Editing a helical minibinder against a cupin domain

The target was a cupin type-2 domain-containing protein from Actinomycetes: MHAFSWTPDDMVFEAEYNVAGRRLFPWPGVPEPFWGGAWVSVPEGETSTSHNHDENEMFFIFEGTGVMRIGDEERRVSKGDTIFITPFKDHTLTNDTDKPLIFLTIWWGGAEAEAKRAAAEEASA

The starting minibinder had 83 residues: HSEEERRQEQIEILRELLEQFMEAHRQGDHDAMMEVLAEFFNELFRMDLSDETIMQVINHLFQLMLNGEMTEEDVEEILEMVQ

Predicted structure:
């Protein structure tokens, strides 16, 4: 069994992203899989750094509520919400409350997945 | 329409999702695996479970995803956690 539990005290502030987090990998004794992940907390009153990437990403809101922005779209999110972020979309999550906002993020794919999709589209043309 | 009947229906939905996950894994279809995972979490959060139970299921599921193979015994173990 390869397991660990996160707690707020296990999270490390990542200034580049303006959030505290606990990355799942490297995980001792576990080969890195095709996906990456992290538990993340957005500090009270803060907004995560806007960025994008070539990977698919999903947020699973575990605790709290806040405002998710993806491109020009904006929505309030709360515990139990799942948010898909498609490649190259700028995104932020704002904790506009005085309580913890905690989510699990998982990312996968990227340049290889894009190349595979493009090849399939050419084949059917 | 007892609470037991509703819980059993939810468990069968989760079972079907885990079976779809196993099939996507056998096919090496990572996008399908992640889409099914998202549906599984969405249904899991709807079940009115304690945060502790939800975390146990998520951590157990991650262990199975890391091995890349999931058996019927693994499915039943996960489903037992939510009963």
């Amino acid at each position: 069994m390869h397991a660990f539990s996160w707690t707020p005290d296990d999270m490390v502030f990542e200034a580049e992203y303006n959030v505290a987090g606990r990355r799942l990998f490297p995980w001792p004794g576990v080969p890195e899989p095709f996906w990456g992940g992290a538990w993340v907390s957005v500090p009270e009153g803060e907004t995560s750094t806007s960025h994008n990437h070539d990977e698919n990403e999903m947020f699973f809101i575990f605790e709290g509520t806040g405002v998710m922005r993806i491109g020009d779209e904006e929505r309030r999110v709360s515990k139990g919400d799942t948010i898909f972020i498609t490649p190259f979309k700028d995104h932020t999550l704002t904790n506009d409350t005085d309580k913890p906002l905690i989510f699990l993020t998982i990312w996968w794919g990227g340049a290889e997945a894009e190349a595979k999709r493009a090849a399939a589209e050419e084949a059917s043309a | 329409h007892s609470e037991e009947e509703r819980r059993q229906e939810q468990i069968e939905i989760l079972r079907e999702l885990l079976e779809q996950f196993m099939e996507a894994h056998r096919q090496g279809d990572h996008d399908a695996m992640m889409e099914v995972l998202a549906e599984f979490f969405n249904e899991l959060f709807r079940m009115d479970l304690s945060d502790e139970t939800i975390m146990q299921v998520i951590n157990h599921l991650f262990q199975l995803m890391l091995n890349g193979e999931m058996t019927e015994e693994d499915v039943e173990e996960i489903l037992e956690m939510v009963q």

The site was a largely hydrophobic stretch of the target's strands, including Trp39, Met58, Phe60, Phe62, Leu104, Ile106 and Trp108, bordered by loops carrying Phe25, Trp27, Val30, Phe34, Trp35 and Lys79. The binder lay against it with its second and third helices. Nothing here was measured: all structures and binding effects are computational predictions. Each mutant was compared with the parent sequence, meaning the best design up to that point.

The first edit, E35F in helix 2, was predicted to leave affinity about the same. The binder's Glu35 had made no steady contact with the target, whereas the phenylalanine rested against the target's Met58 and Phe84. Nearby, the binder's Ala38 picked up the target's Phe60, while its Met34 lost the target's Met58. The new hydrophobic contacts brought no clear net benefit, and the edit was not kept.

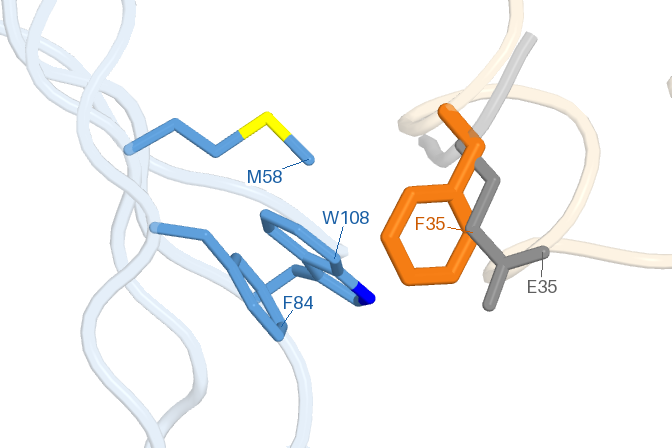
The E35F edit beside the target's Met58, Phe84 and Trp108, with the old side chain in gray, the new one in orange and target residues in blue. In every panel, a dashed line is a polar contact in that particular model; the text follows the consensus of the predictions, so the two can differ.

With L37F installed, also in helix 2, the mutant was predicted to be a far superior binder. Leu37 had only grazed the target's Ile106, but the phenylalanine reached Phe60, Leu104 and Ile106, probably filling a hydrophobic space that leucine had left partly empty. Along the same helix, Ala38, Phe41 and Phe45 gained the target's Phe60, Gly80 and Lys79, respectively, although Met34 lost Met58. This mutant became the parent sequence.

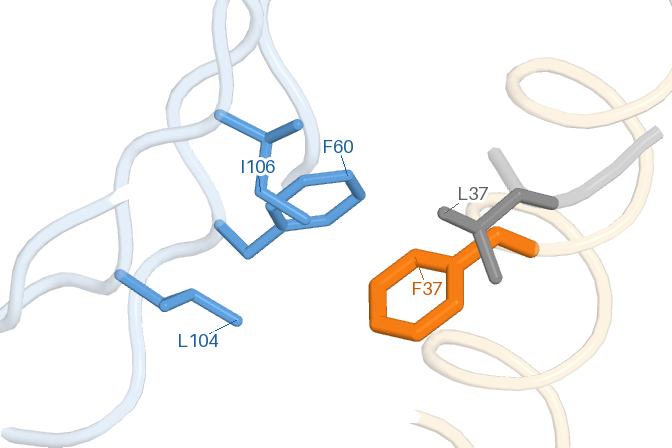
The L37F edit with the target's Phe60, Leu104 and Ile106.

Carrying L66F, in helix 3, the binder was modelled as binding worse than the parent sequence. Leu66 had nestled among the target's loop residues Phe25, Trp27, Val30, Pro33 and Trp35, and the phenylalanine kept these except Pro33. The binder's Phe62 gained the target's Ile106, but its Ile58 and His60 came away from the target's Trp39 and Met1. The ring may have been too bulky to fit without shifting the helix. Leucine stayed.

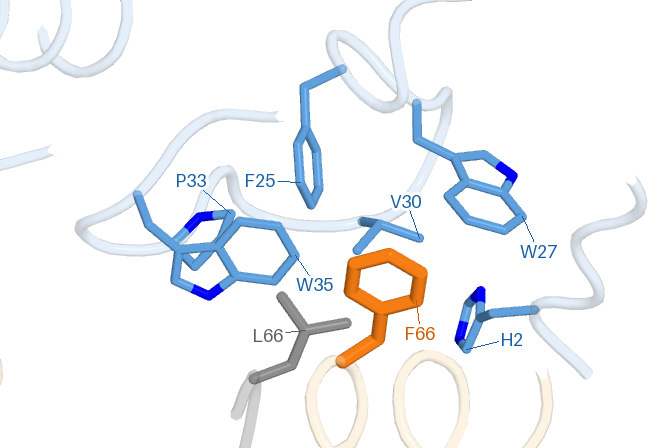
The L66F edit among the target's Phe25, Trp27, Val30, Pro33 and Trp35.

Swapping in L66I was expected to make a stronger binder. Isoleucine retained the target's Phe25, Trp27 and Val30 but gave up Pro33 and Trp35, and the binder's Gln63 lost the target's Met1. Those losses do not explain an improvement, though the compact, branched side chain may simply have fitted the loop better. The parent sequence now carried L37F and L66I.

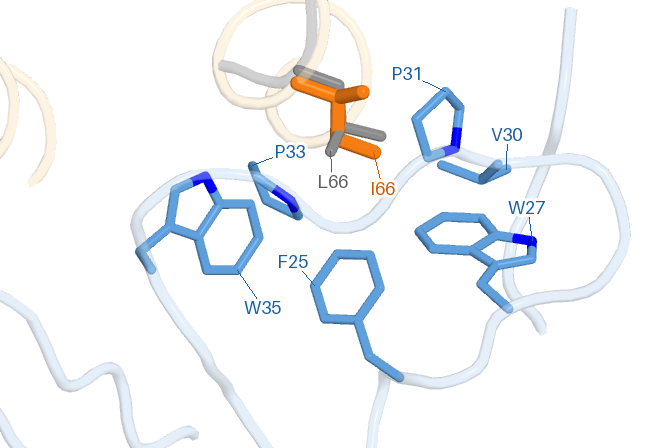
The L66I edit with the target's Phe25, Trp27, Val30, Pro33 and Trp35.

F45L, in helix 2, was predicted to reduce affinity relative to this parent sequence. The binder's Phe45 had spanned the target's Phe62, Lys79 and Gly80, while leucine reached only Gly80, and the binder's Phe41 lost its own contact with that glycine. Hydrophobicity alone was apparently insufficient here: a broad ring can lie against both an aromatic neighbour and the carbon chain of a lysine. The edit was dropped.

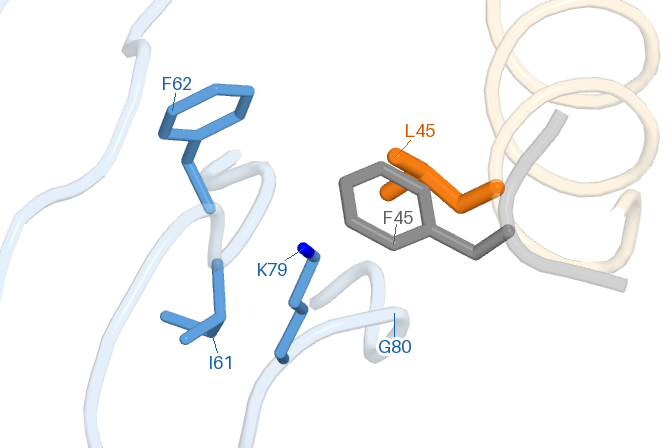
The F45L edit near the target's Phe62, Lys79 and Gly80.

With F41I, one turn earlier in the helix, the mutant was computed to be an inferior binder. Phe41 had touched the target's Phe60 and Gly80, and isoleucine kept only Phe60. The binder's Phe45 also lost the target's Lys79, and its His60 lost Met1. A short side chain that branches close to the backbone may have been the wrong shape for this spot, and the parent sequence was unchanged.

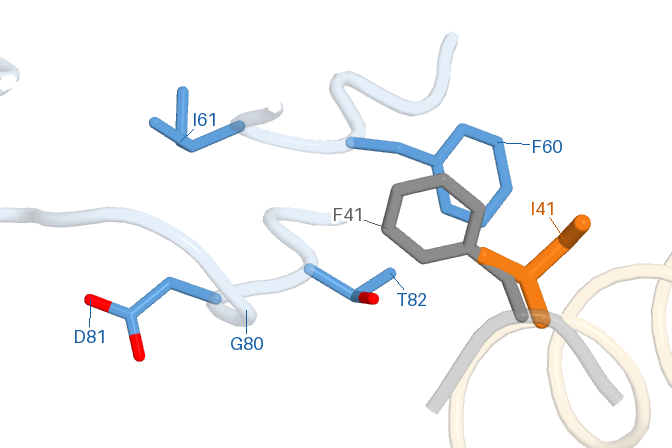
The F41I edit beside the target's Phe60 and Gly80.

Carrying D51G, in helix 3, the binder was predicted to bind far worse. Asp51 had formed a salt bridge with the target's Lys79 and leaned on the target's Phe62. The mutant could not be placed on the target with confidence, so its contacts were unknown. Glycine removes the charge and the packing surface together and also tends to destabilize helices, any of which could have contributed. Aspartate was retained.

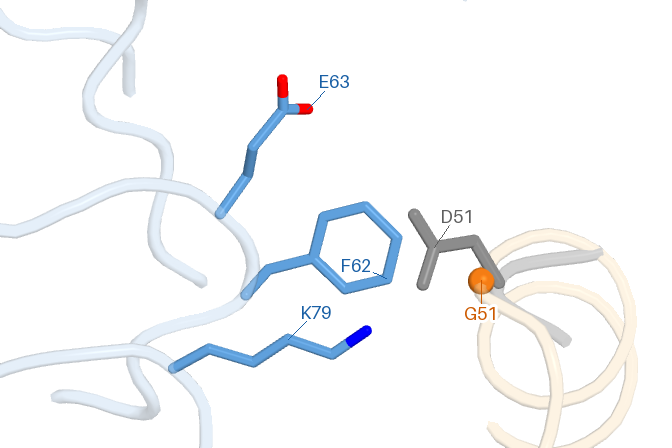
The D51G edit with the target's Phe62, Glu63 and Lys79.

Swapping in M34A, in helix 2, was expected to leave a far weaker binder. The binder's Met34 had reached in among the target's Phe34, Trp35, Ile106 and Trp108, and with alanine no reliable binding arrangement emerged. A long, flexible, nonpolar side chain can mould itself to such a cluster, whereas a methyl group would presumably leave a cavity. The edit was discarded.

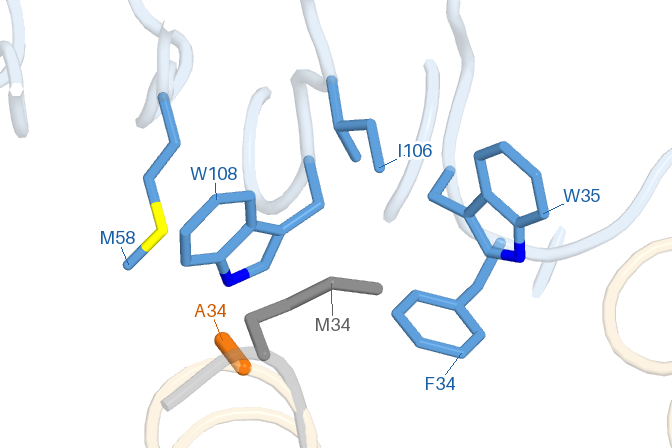
The M34A mutant laid onto the earlier design's pose, with the target's Phe34, Trp35, Met58, Ile106 and Trp108.

H30L, a turn earlier in helix 2, was predicted to reduce affinity greatly. The binder's His30 had lain against the target's Phe34, and the leucine mutant's position on the target was uncertain. The flat imidazole ring or its polarity may have mattered, but that contact hardly explains so large an effect. Histidine stayed.

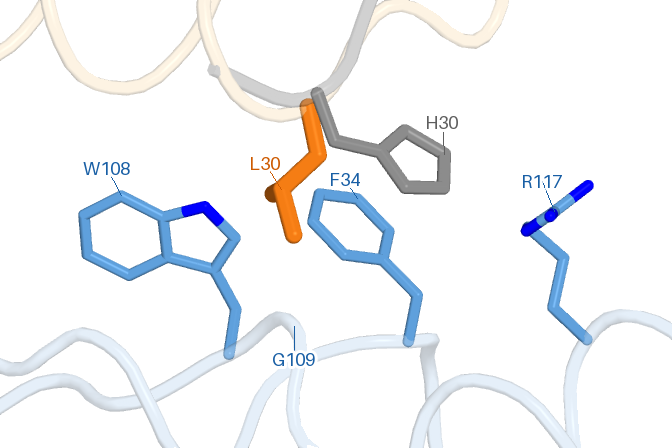
The H30L mutant laid onto the earlier design's pose, near the target's Phe34 and Trp108.

With M34D installed, the mutant was modelled as a far inferior binder. It adopted a different pose, in which the aspartate touched the target's Trp27 instead of methionine's partners Phe34, Trp35, Ile106 and Trp108. Burying a short, charged side chain in that cluster would be costly. Taken with the alanine result, this suggested that the position needed nonpolar bulk, and methionine was kept.

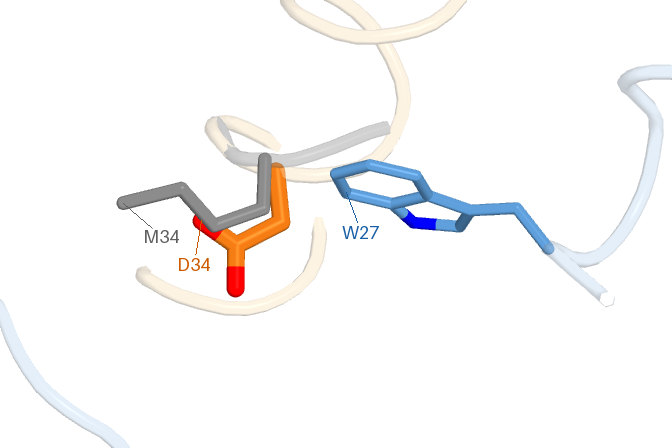
The M34D edit and the target's Trp27, with the old binder laid onto the new pose.

Carrying F37Y, the binder was computed to bind far worse than the parent sequence. Phe37 had sat against the target's Phe60, Leu104 and Ile106, and the tyrosine mutant yielded no trustworthy pose. The only difference was a hydroxyl group, which probably lacked both room and a hydrogen-bonding partner among those nonpolar side chains. Phenylalanine remained.

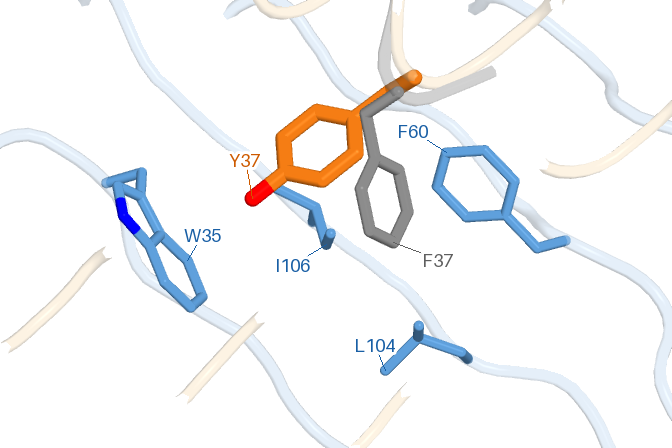
The F37Y mutant laid onto the earlier design's pose, with the target's Trp35, Phe60, Leu104 and Ile106.

Swapping in N59M, in helix 3, was predicted to give a far weaker binder. Asn59 had hydrogen-bonded to the backbone of the target's Phe4, and the mutant could not be confidently positioned. Methionine has no amide with which to make that bond, so the edit may have cost the binder an anchor near the target's N-terminus. It was not carried forward.

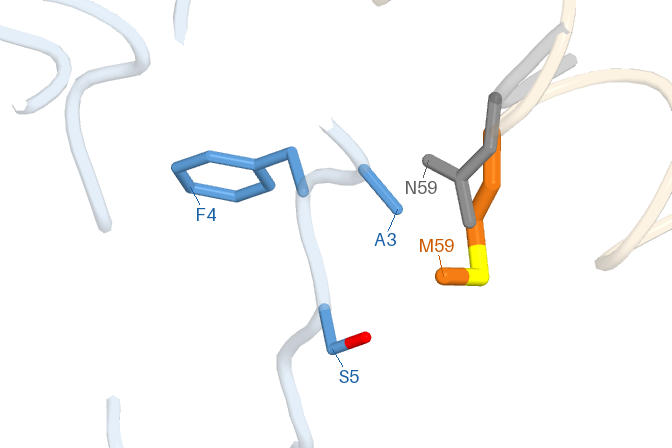
The N59M mutant laid onto the earlier design's pose, beside the target's Ala3, Phe4 and Ser5.

F45K was expected to lower affinity sharply. Phenylalanine's contacts with the target's Phe62, Lys79 and Gly80 gave way to a complex too uncertain to interpret. Like leucine, lysine lacked the broad ring, and it would also have brought a positive charge close to the target's Lys79, which could account for the larger penalty. The parent sequence stood.

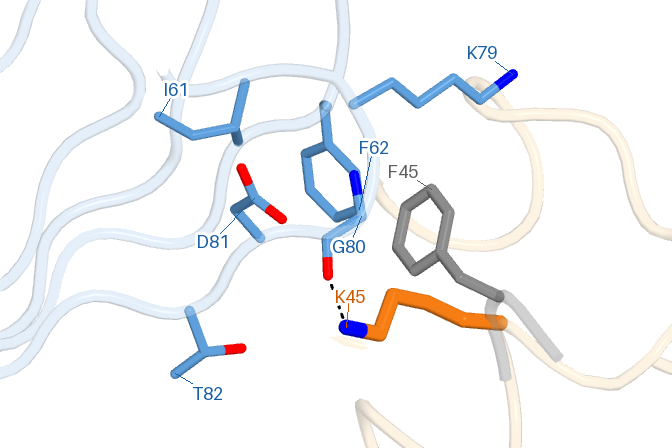
The F45K edit near the target's Phe62, Lys79 and Gly80.

With Q63A, in helix 3, the mutant was predicted to be a much poorer binder. Gln63 had rested on the target's His2 and hydrogen-bonded to its backbone, while alanine merely brushed His2 and Trp27. The binder's Phe62 gained the target's Ile106, and its Phe41 lost Gly80. As at position 59, an amide holding the target's N-terminal backbone appeared to be valuable, and glutamine was kept.

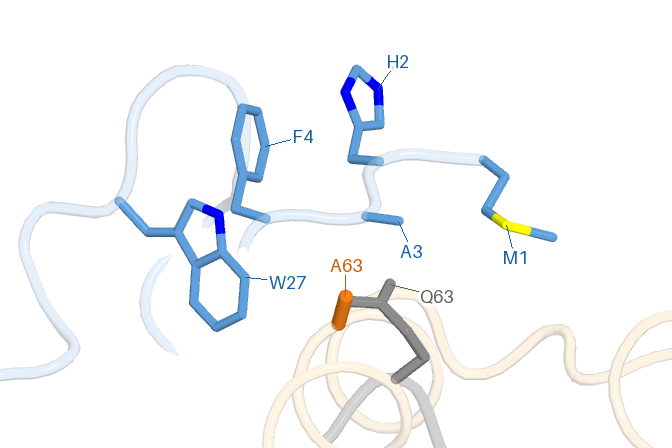
The Q63A edit with the target's His2 and Trp27.

Carrying F41M, the binder was modelled as binding better than the parent sequence. Methionine kept the target's Phe60 and gave up Gly80, just as isoleucine had, so the Gly80 contact could not have been what separated them. Elsewhere, the binder's Met34 regained the target's Met58, while its Phe37 lost Ile106. The contacts gave no clear explanation, but an unbranched, flexible side chain may have let helix 2 settle more comfortably than either a ring or a branched one. F41M joined L37F and L66I in the parent sequence.

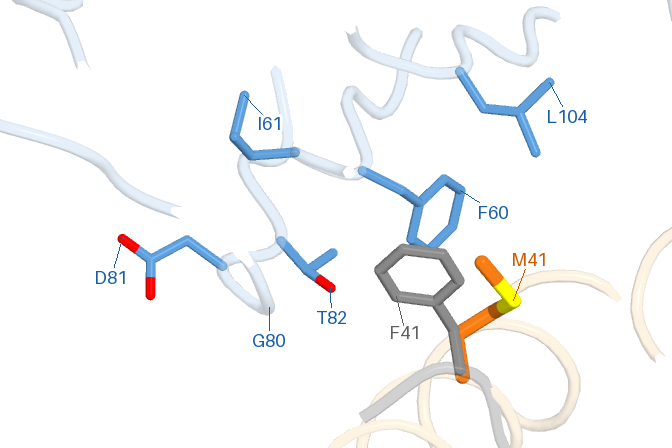
The F41M edit beside the target's Phe60, Gly80 and Leu104.

Swapping in I66Y was expected to leave a weaker binder. Tyrosine kept isoleucine's contacts with the target's Phe25 and Val30, lost Trp27, added Phe4 and Pro33, and hydrogen-bonded to the backbone of Pro31. The binder's Phe62 also gained the target's Trp35 and Ile106. However, the binder's Asn59 and Gln63 lost their hydrogen bonds to the target's backbone, and the backbone of its Met65 lost one to the target's Trp35. As with phenylalanine here, a large ring seemed to be accommodated at the expense of the rest of helix 3. Isoleucine stayed.

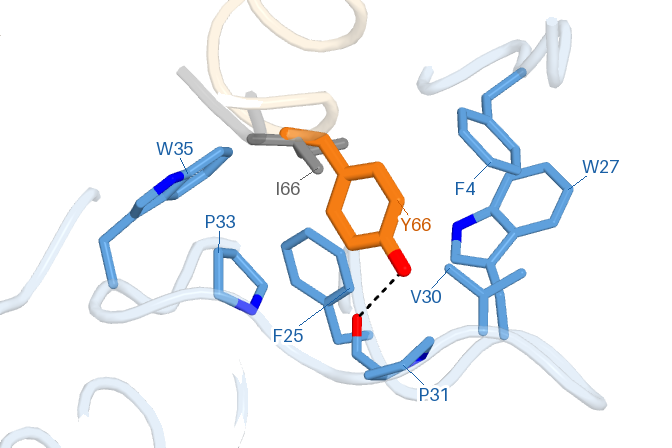
The I66Y edit among the target's Phe4, Phe25, Trp27, Val30, Pro31 and Pro33.

The best design overall carried L37F, F41M and L66I, and was predicted to bind far better than the starting design, with a confidently modelled interface: HSEEERRQEQIEILRELLEQFMEAHRQGDHDAMMEVFAEFMNELFRMDLSDETIMQVINHLFQLMINGEMTEEDVEEILEMVQ

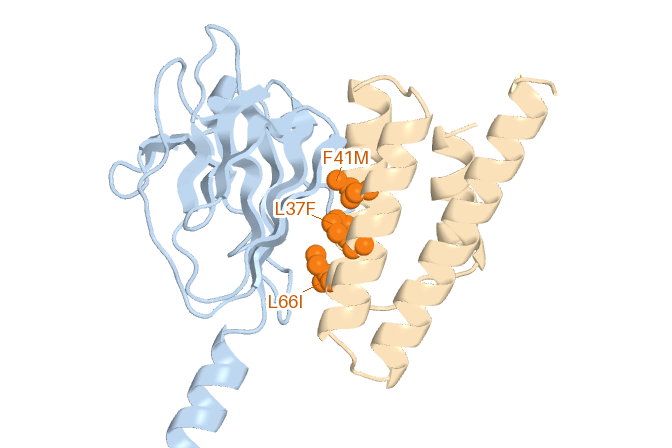
The whole final complex, with the target in pale blue, the binder in pale orange and the side chains that differ from the start as orange spheres.

For this target, the predictions favored a closely fitted hydrophobic face on helix 2. That meant methionine at binder position 34 among the target's Phe34, Trp35, Ile106 and Trp108, phenylalanine at 37 and flexible methionine at 41 against the target's Phe60, and phenylalanine at 45 across the target's Phe62, Lys79 and Gly80. They also favored keeping His30 against the target's Phe34. On helix 3, they favored Asp51 paired with the target's Lys79, the amides of Asn59 and Gln63 bonded to the target's N-terminal backbone, and a compact aliphatic residue at 66, with isoleucine the best of those tried. The binder's Met55, Ile58 and Phe62 also lay in the interface but were not varied.

The predictions argued against a small or charged residue at 34, a hydroxyl on the ring at 37, isoleucine at 41, leucine or lysine at 45, leucine at 30, an aromatic ring at 66, and removal of the polar anchors at 51, 59 and 63. Extra hydrophobic contact at 35 brought no evident gain, and throughout, the fit of a side chain appeared to matter more than how many target residues it touched.